Variants of a minibinder against arsenate reductase

Target, arsenate reductase: MKVLFLCTENSCRSQMAEAIAKHFHSDVFDAYSAGVRPKFVNPLAKKVLEEWGINASYLRSKSLKEFEDQTFDLVITLCDSAKEECPFFPGAKKMIHRGFPDPSKATGTEEEILNTFRKVRDEIKSFIDELADKYRPQSRS

Starting binder: DEDDYELEFAKMLLNKVKMAIKKGASRRELKIYLRTTRRFAKAEENKKIKRIYLEAVRLLEKALA

A model of the two together, with the target as the first chain:
Amino acid sequence: MKVLFLCTENSCRSQMAEAIAKHFHSDVFDAYSAGVRPKFVNPLAKKVLEEWGINASYLRSKSLKEFEDQTFDLVITLCDSAKEECPFFPGAKKMIHRGFPDPSKATGTEEEILNTFRKVRDEIKSFIDELADKYRPQSRS
Amino acid sequence: DEDDYELEFAKMLLNKVKMAIKKGASRRELKIYLRTTRRFAKAEENKKIKRIYLEAVRLLEKALA
């Protein structure tokens, strides 16, 4: 199924979601990501993905405008709606929301910041596993 | 639960519609919201979620009248 992960800047959360969905669930998802105000892919987001052996070299921060003429089966907003503006995508067949904290806002030592990125990565993985289980075609076993 | 994720999106969409109307969004932007929200409402089988979409539709129709 064709899925689009959205956050504000397409720097951390939606990049991790795209990469995780592609790496672990390519049998279920054709995954993409974008942002309302694209910026750059956060190096710590790449680093924590690479700790799992995920290839992050292809990741690029993308504007939602690059997808405006496309249709997606599912569009997922990942922003923390209490703290940031979440995008709306008219080309979605269905939209859902599951907010995550923005790890780029973390403060502390380098290790404390990195652990914050790992925590968000882990939470996104659990969420994507849940989605994959729901949308995986039922098989006889 | 996916119903919980859909409910959260529907609540966010209703709030975005309210804010767009309050801030004086263009008729073009409001029409995009209206067409899309009508489609979501029509396809929605969960009555609680559907009511939220229909409230957003009602507000948009009033604003565009």

All structures described here, and all gains, losses and neutral effects, are computed estimates rather than measurements.

1. E6Y and F40I replace the binder's helix 1 glutamate that salt-bridges target K94 and the helix 2 phenylalanine resting on target M95. Carrying both, the binder is predicted to be greatly impaired relative to its parent, the starting design. No reliable pose emerges. Losing either the charge pair or the ring could be responsible.

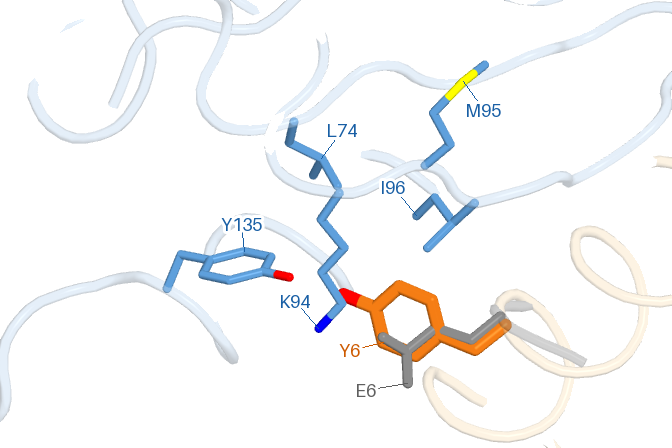
E6Y laid onto the parent's pose near target K94 and M95, with the old side chain gray, the new one orange and target residues blue. Throughout, dashed lines are the polar contacts of just the one model drawn; some don't hold up in repeat predictions, and the text doesn't count them.

2. D1Y and F9H alter the N-terminal residue, which hydrogen-bonds through its backbone to target E130, and a helix 1 ring lying against target F88, M95 and I96. The predicted outcome is a loss of affinity. Y1 makes no stable contact, H9 keeps M95 and I96 but loses F88, and binder E2 drops its hydrogen bond to target Y135. Histidine may be too small and polar for this patch, though D1Y could contribute.

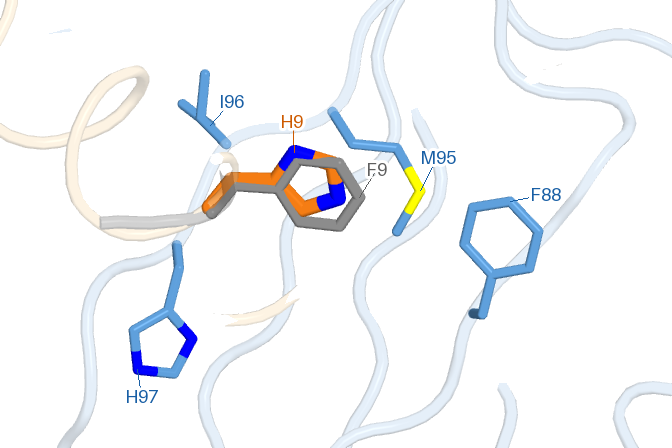
F9H beside target F88, M95 and I96.

3. F9I removes the same ring, while R39V removes a helix 2 arginine that hydrogen-bonds to the target backbone at P90 and A92. From what the model says, the pair likely diminishes binding sharply. The binder cannot be placed with confidence. Valine cannot donate those hydrogen bonds, and isoleucine may cover the hydrophobic patch less well.

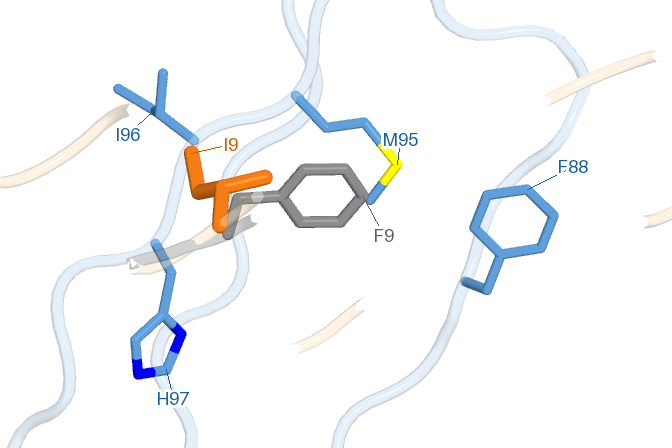
F9I laid onto the parent's pose, with target F88, M95 and I96.

4. M12Q changes a helix 1 methionine touching target S81, C86 and H97, and V57I changes a helix 3 residue outside the interface. Against the parent, modelled binding is much weaker. The pose is uncertain. I suspect the polar amide at position 12, but its effect cannot be separated from that of V57I.

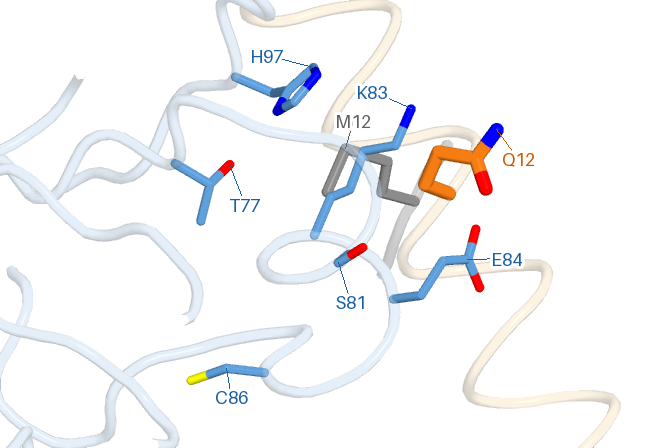
M12Q among target S81, C86 and H97.

5. E6D shortens the acid that lies along target K94 and pairs with its charge. With this mutation alone, predicted binding is impaired. D6 keeps the salt bridge but loses the packing, and binder E2 no longer hydrogen-bonds to target Y135. Charge is apparently not enough here, and glutamate's extra methylene probably lets it fit against the lysine.

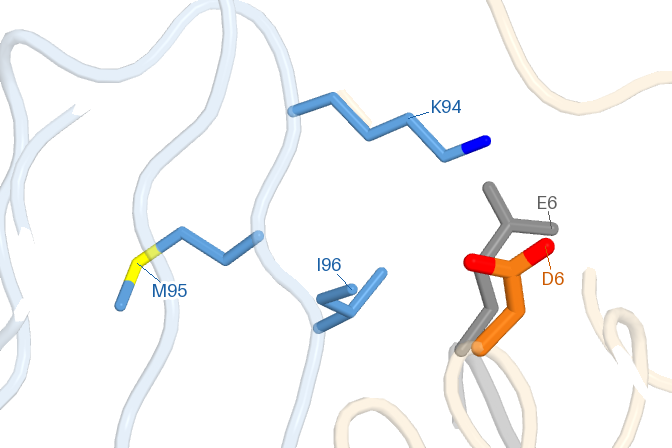
E6D next to target K94.

6. E2Y replaces a helix 1 glutamate that salt-bridges target K94 and K134 and hydrogen-bonds to target Y135. The prediction is essentially no change in affinity, and the parent is retained. Y2 lies against target E130 and K134 and hydrogen-bonds to their backbone, which plausibly compensates for the lost charge pairs.

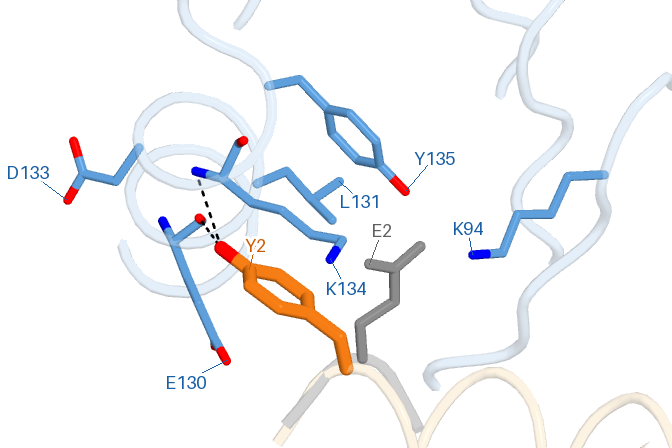
E2Y with target K94, E130, K134 and Y135.

7. M12I puts a branched hydrophobic residue where methionine meets target S81, C86 and H97. According to the model, it likely enhances binding, and this variant becomes the parent. I12 touches the same residues, so new partners do not explain the gain. A less flexible side chain may give up less freedom on binding.

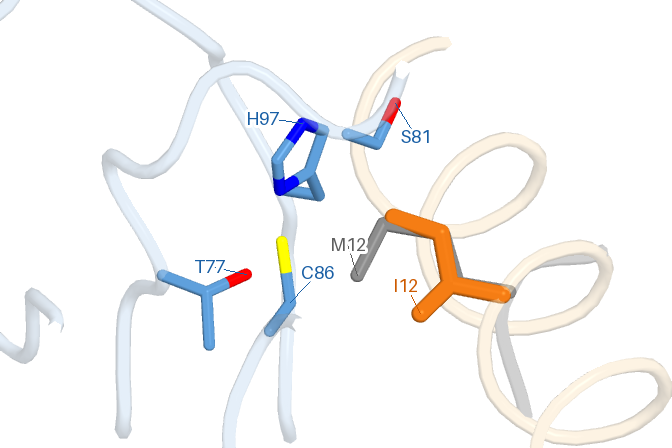
M12I facing target S81, C86 and H97.

8. K31R in helix 2 and E44V in a loop change binder residues that have no lasting contact with the target. Compared with the parent, computed binding is stronger, and both are carried forward. Neither new residue engages the target, although binder F40 now also reaches target K93. The effect may be indirect, and neither mutation can be credited alone.

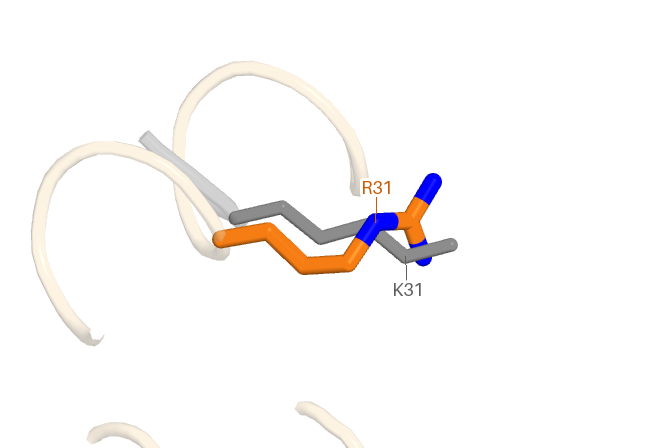
K31R, with no target residue near enough to draw.

9. I32W and F40N both fall in helix 2, where I32 touches target P90 and F40 covers target A92, K93 and M95. Carrying them, the binder is expected to bind far less well than the parent. W32 reaches target F88 as well as P90, but N40 disengages, binder T36 loses both F88 and P90, and binder I12 loses target C86. Added bulk at one position or the missing ring at the other may unseat the helix.

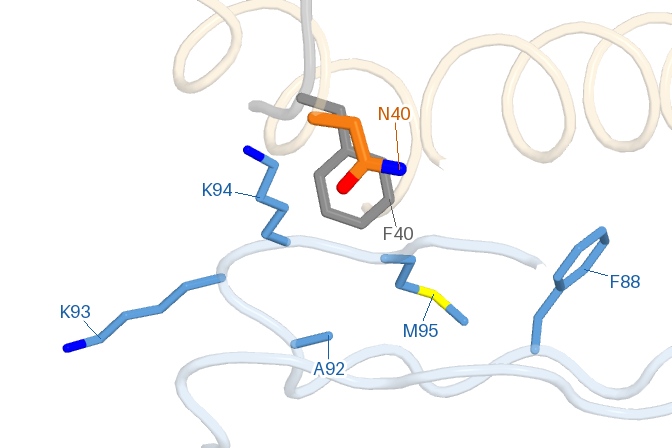
F40N near target A92, K93 and M95.

10. Y5Q and T36K come together. In helix 1, Y5 sits among target I96, H97, R98, F127 and E130, hydrogen-bonding to E130 and, backbone to backbone, to H97. In helix 2, T36 touches target F88 and P90. The predicted result is a large loss of affinity, with no dependable pose. Glutamine lacks the ring's broad surface, and lysine probably suits a nonpolar patch poorly.

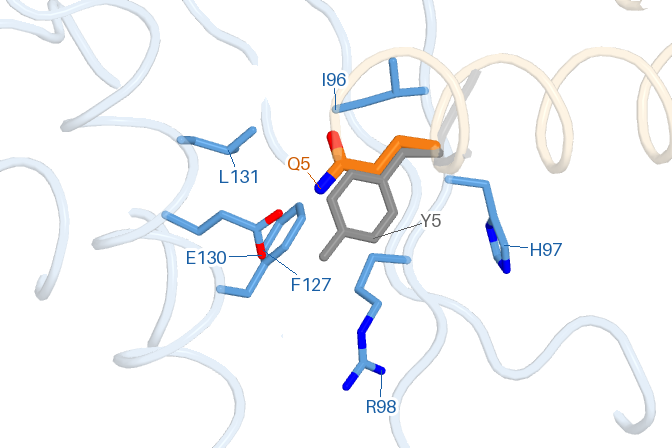
Y5Q laid onto the parent's pose, with target I96, R98, F127 and E130.

11. D1S changes the binder's terminal residue, whose backbone bonds to target E130, and A56I changes a helix 3 alanine off the interface. The model suggests that the pair enhances binding, and both join the parent. S1 only grazes E130 and I56 has no stable target partner, so the contacts do not explain the result. Removing a negative charge near E130 is one possible reason.

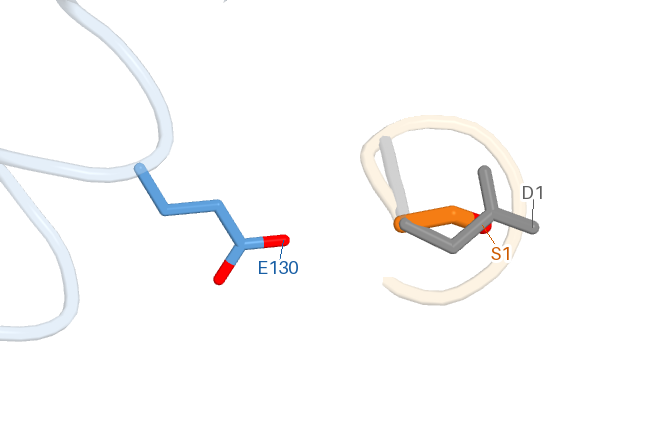
D1S beside target E130.

12. E2D shortens the acid contacting target K94, K134 and Y135, while F9Q replaces the ring on target F88, M95 and I96. Set against the parent, the variant is predicted to bind much more weakly. Its placement is unresolved. An amide is probably a poor match for that hydrophobic surface, and aspartate may fall short of its partners.

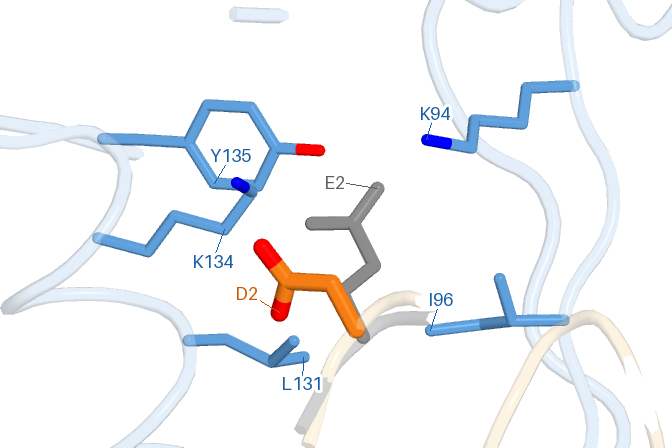
E2D laid onto the parent's pose near target K94, K134 and Y135.

13. Y5V removes the ring held by target I96, R98, F127 and E130, and R39L removes the donor to the target backbone at P90 and A92. With these mutations, modelled binding is severely impaired. The binder adopts another pose, with V5 brushing the target's K39 and F40, and L39 against target L44, E110, I113 and L114. This more likely reflects loss of the original anchors than a useful second site.

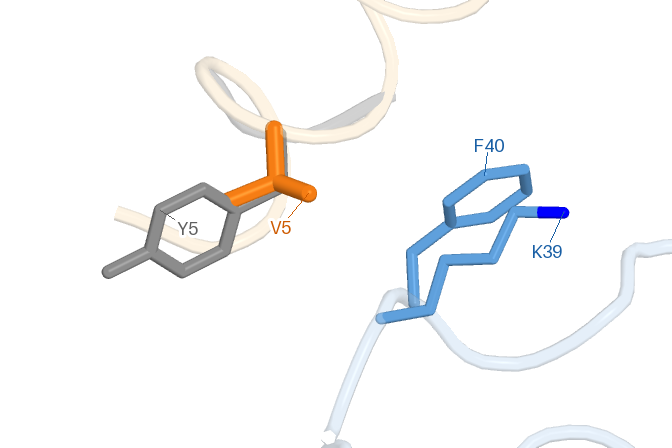
Y5V near target K39 and F40, with the parent laid onto the variant's pose.

14. Y5Q again takes the ring away from target I96 and F127, this time with F40Y, which adds a hydroxyl to the ring on target A92, K93 and M95. The computed outcome is a steep drop in affinity, without a trustworthy pose. Both variants containing Y5Q fare badly, which points toward the tyrosine at position 5, although neither isolates it.

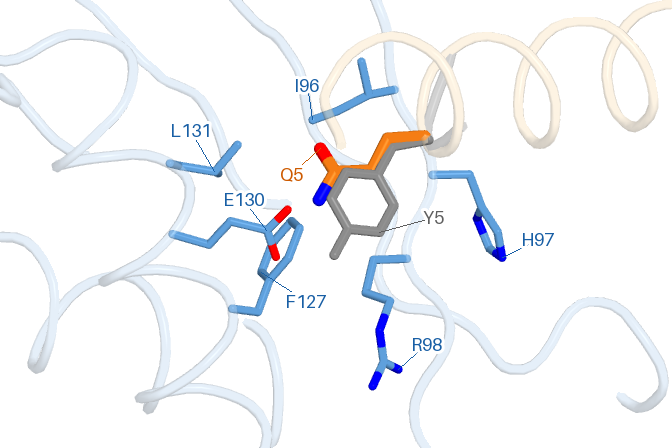
Y5Q laid onto the parent's pose beside target I96, H97, F127 and E130.

15. E6W replaces the binder's charge partner for target K94, and F40S trims the side chain covering target A92, K93 and M95. By the model's account, binding is likely much diminished. No convincing pose is found. As in variant 1, a salt bridge and a hydrophobic contact are presumably lost together, and an aromatic residue at position 6 does not make up for them.

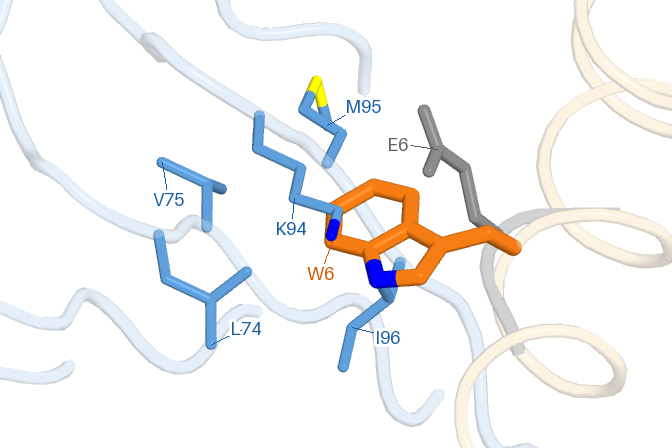
E6W laid onto the parent's pose near target K94 and M95.

16. F9D puts an acid in place of the ring on target F88, M95 and I96, and I32M changes the residue touching target P90. Relative to the parent, predicted binding is far weaker. There is no secure pose to inspect, but burying a carboxylate against nonpolar groups seems costlier than exchanging one hydrophobic residue for another.

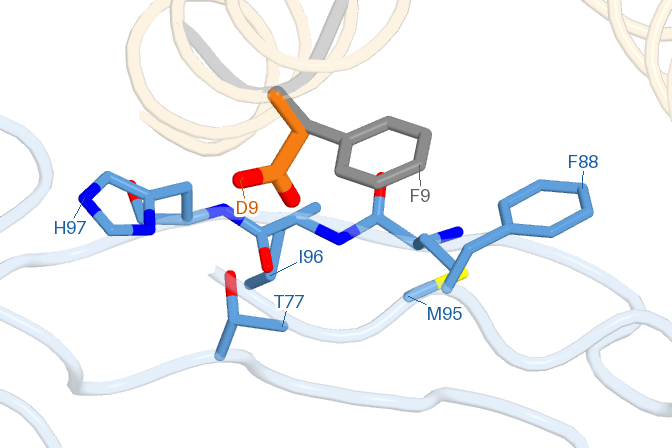
F9D laid onto the parent's pose among target F88, M95 and I96.

17. Y33H swaps the helix 2 tyrosine that leans on target F88 for a smaller ring. Carrying it, the binder is about unchanged in predicted binding, and the parent keeps Y33. H33 still contacts F88, suggesting that this position needs neither tyrosine's full size nor its hydroxyl.

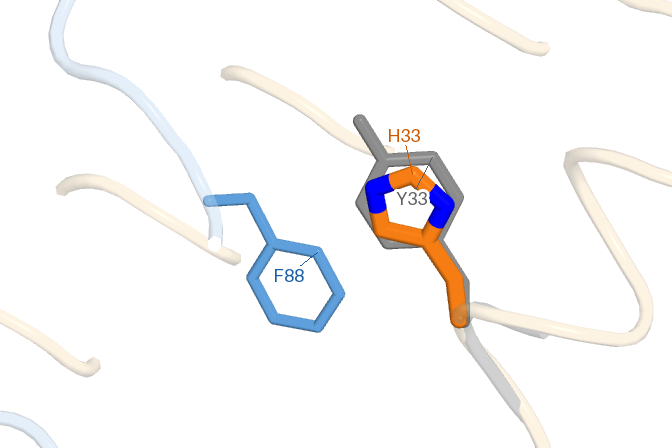
Y33H next to target F88.

18. E2H replaces the acid paired with target K94, and Y5W enlarges the ring that meets target F127 and hydrogen-bonds to target E130. The expected outcome is a large loss of affinity. The pose changes, leaving H2 without a stable partner and W5 against target T71, D73 and K93, hydrogen-bonded to D73. Tryptophan may not fit the tyrosine's site, though the lost acid could also matter.

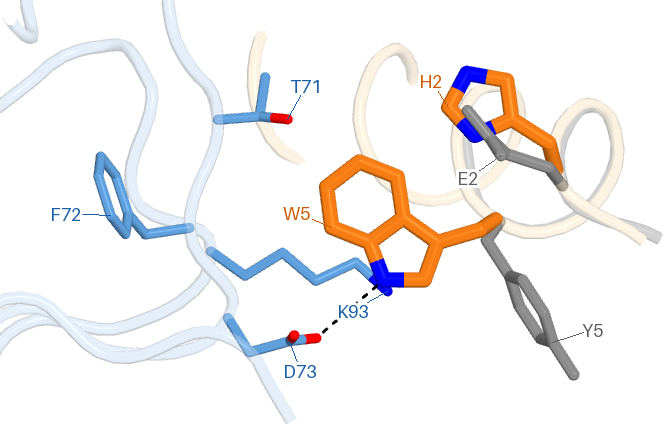
Y5W and E2H with target T71, D73 and K93, the parent laid onto the variant's pose.

19. Y5K puts a positive charge where the ring meets target I96, R98 and F127, and I12N puts an amide where isoleucine meets target S81, C86 and H97. The model indicates that binding likely falls sharply. It settles on no clear pose, plausibly because both packing positions on helix 1 lose nonpolar surface.

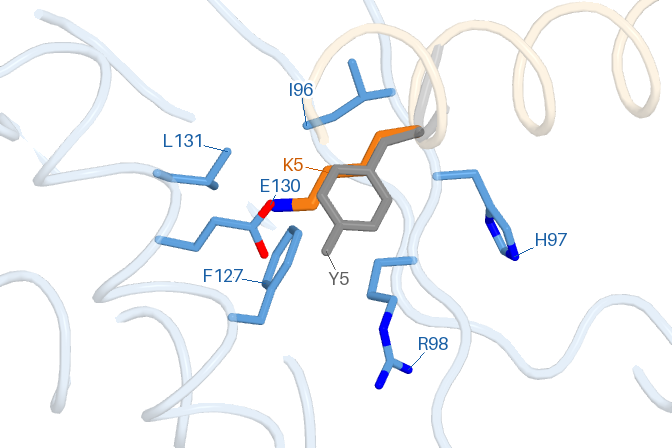
Y5K laid onto the parent's pose near target I96, R98, F127 and E130.

The best design of the series is variant 11, which carries D1S, M12I, K31R, E44V and A56I. Its interface is modelled with confidence, and it is predicted to bind far better than the starting binder.

Final binder: SEDDYELEFAKILLNKVKMAIKKGASRRELRIYLRTTRRFAKAVENKKIKRIYLEIVRLLEKALA

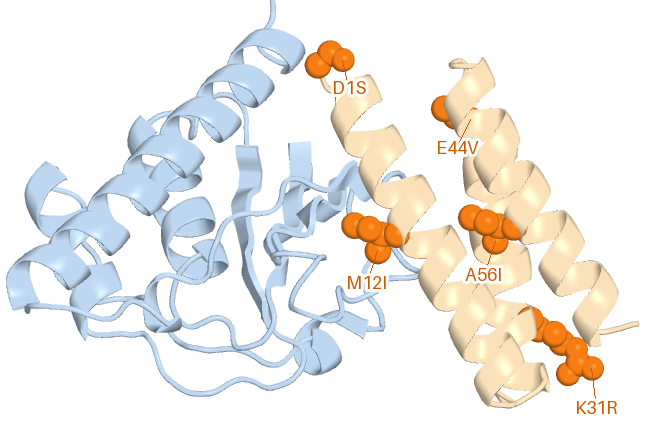
The whole final complex, with the target pale blue, the binder pale orange and side chains that differ from the start as orange spheres.

The predictions favor a binder whose helix 1 lies along the target strand from M95 to H97. They prefer tyrosine at position 5, packing against target I96, R98 and F127 while hydrogen-bonding to target E130, and phenylalanine at 9, spanning target F88, M95 and I96. Both preferences rest on paired mutations. Single mutations support isoleucine over methionine at 12, and glutamate over aspartate at 6, opposite target K94.

On helix 2, the favored design has threonine at 36 against target F88 and P90, arginine at 39 bonding to the target backbone, and phenylalanine at 40 over target A92, K93 and M95, again on the evidence of paired mutations. There is some latitude at binder position 2, which accepts tyrosine, and at 33, which accepts histidine, and changes outside the interface may help indirectly. The predictions argue against polar or charged replacements at 9 and 12, exchanging the rings at 5 and 40, and shortening or removing the acid at 6.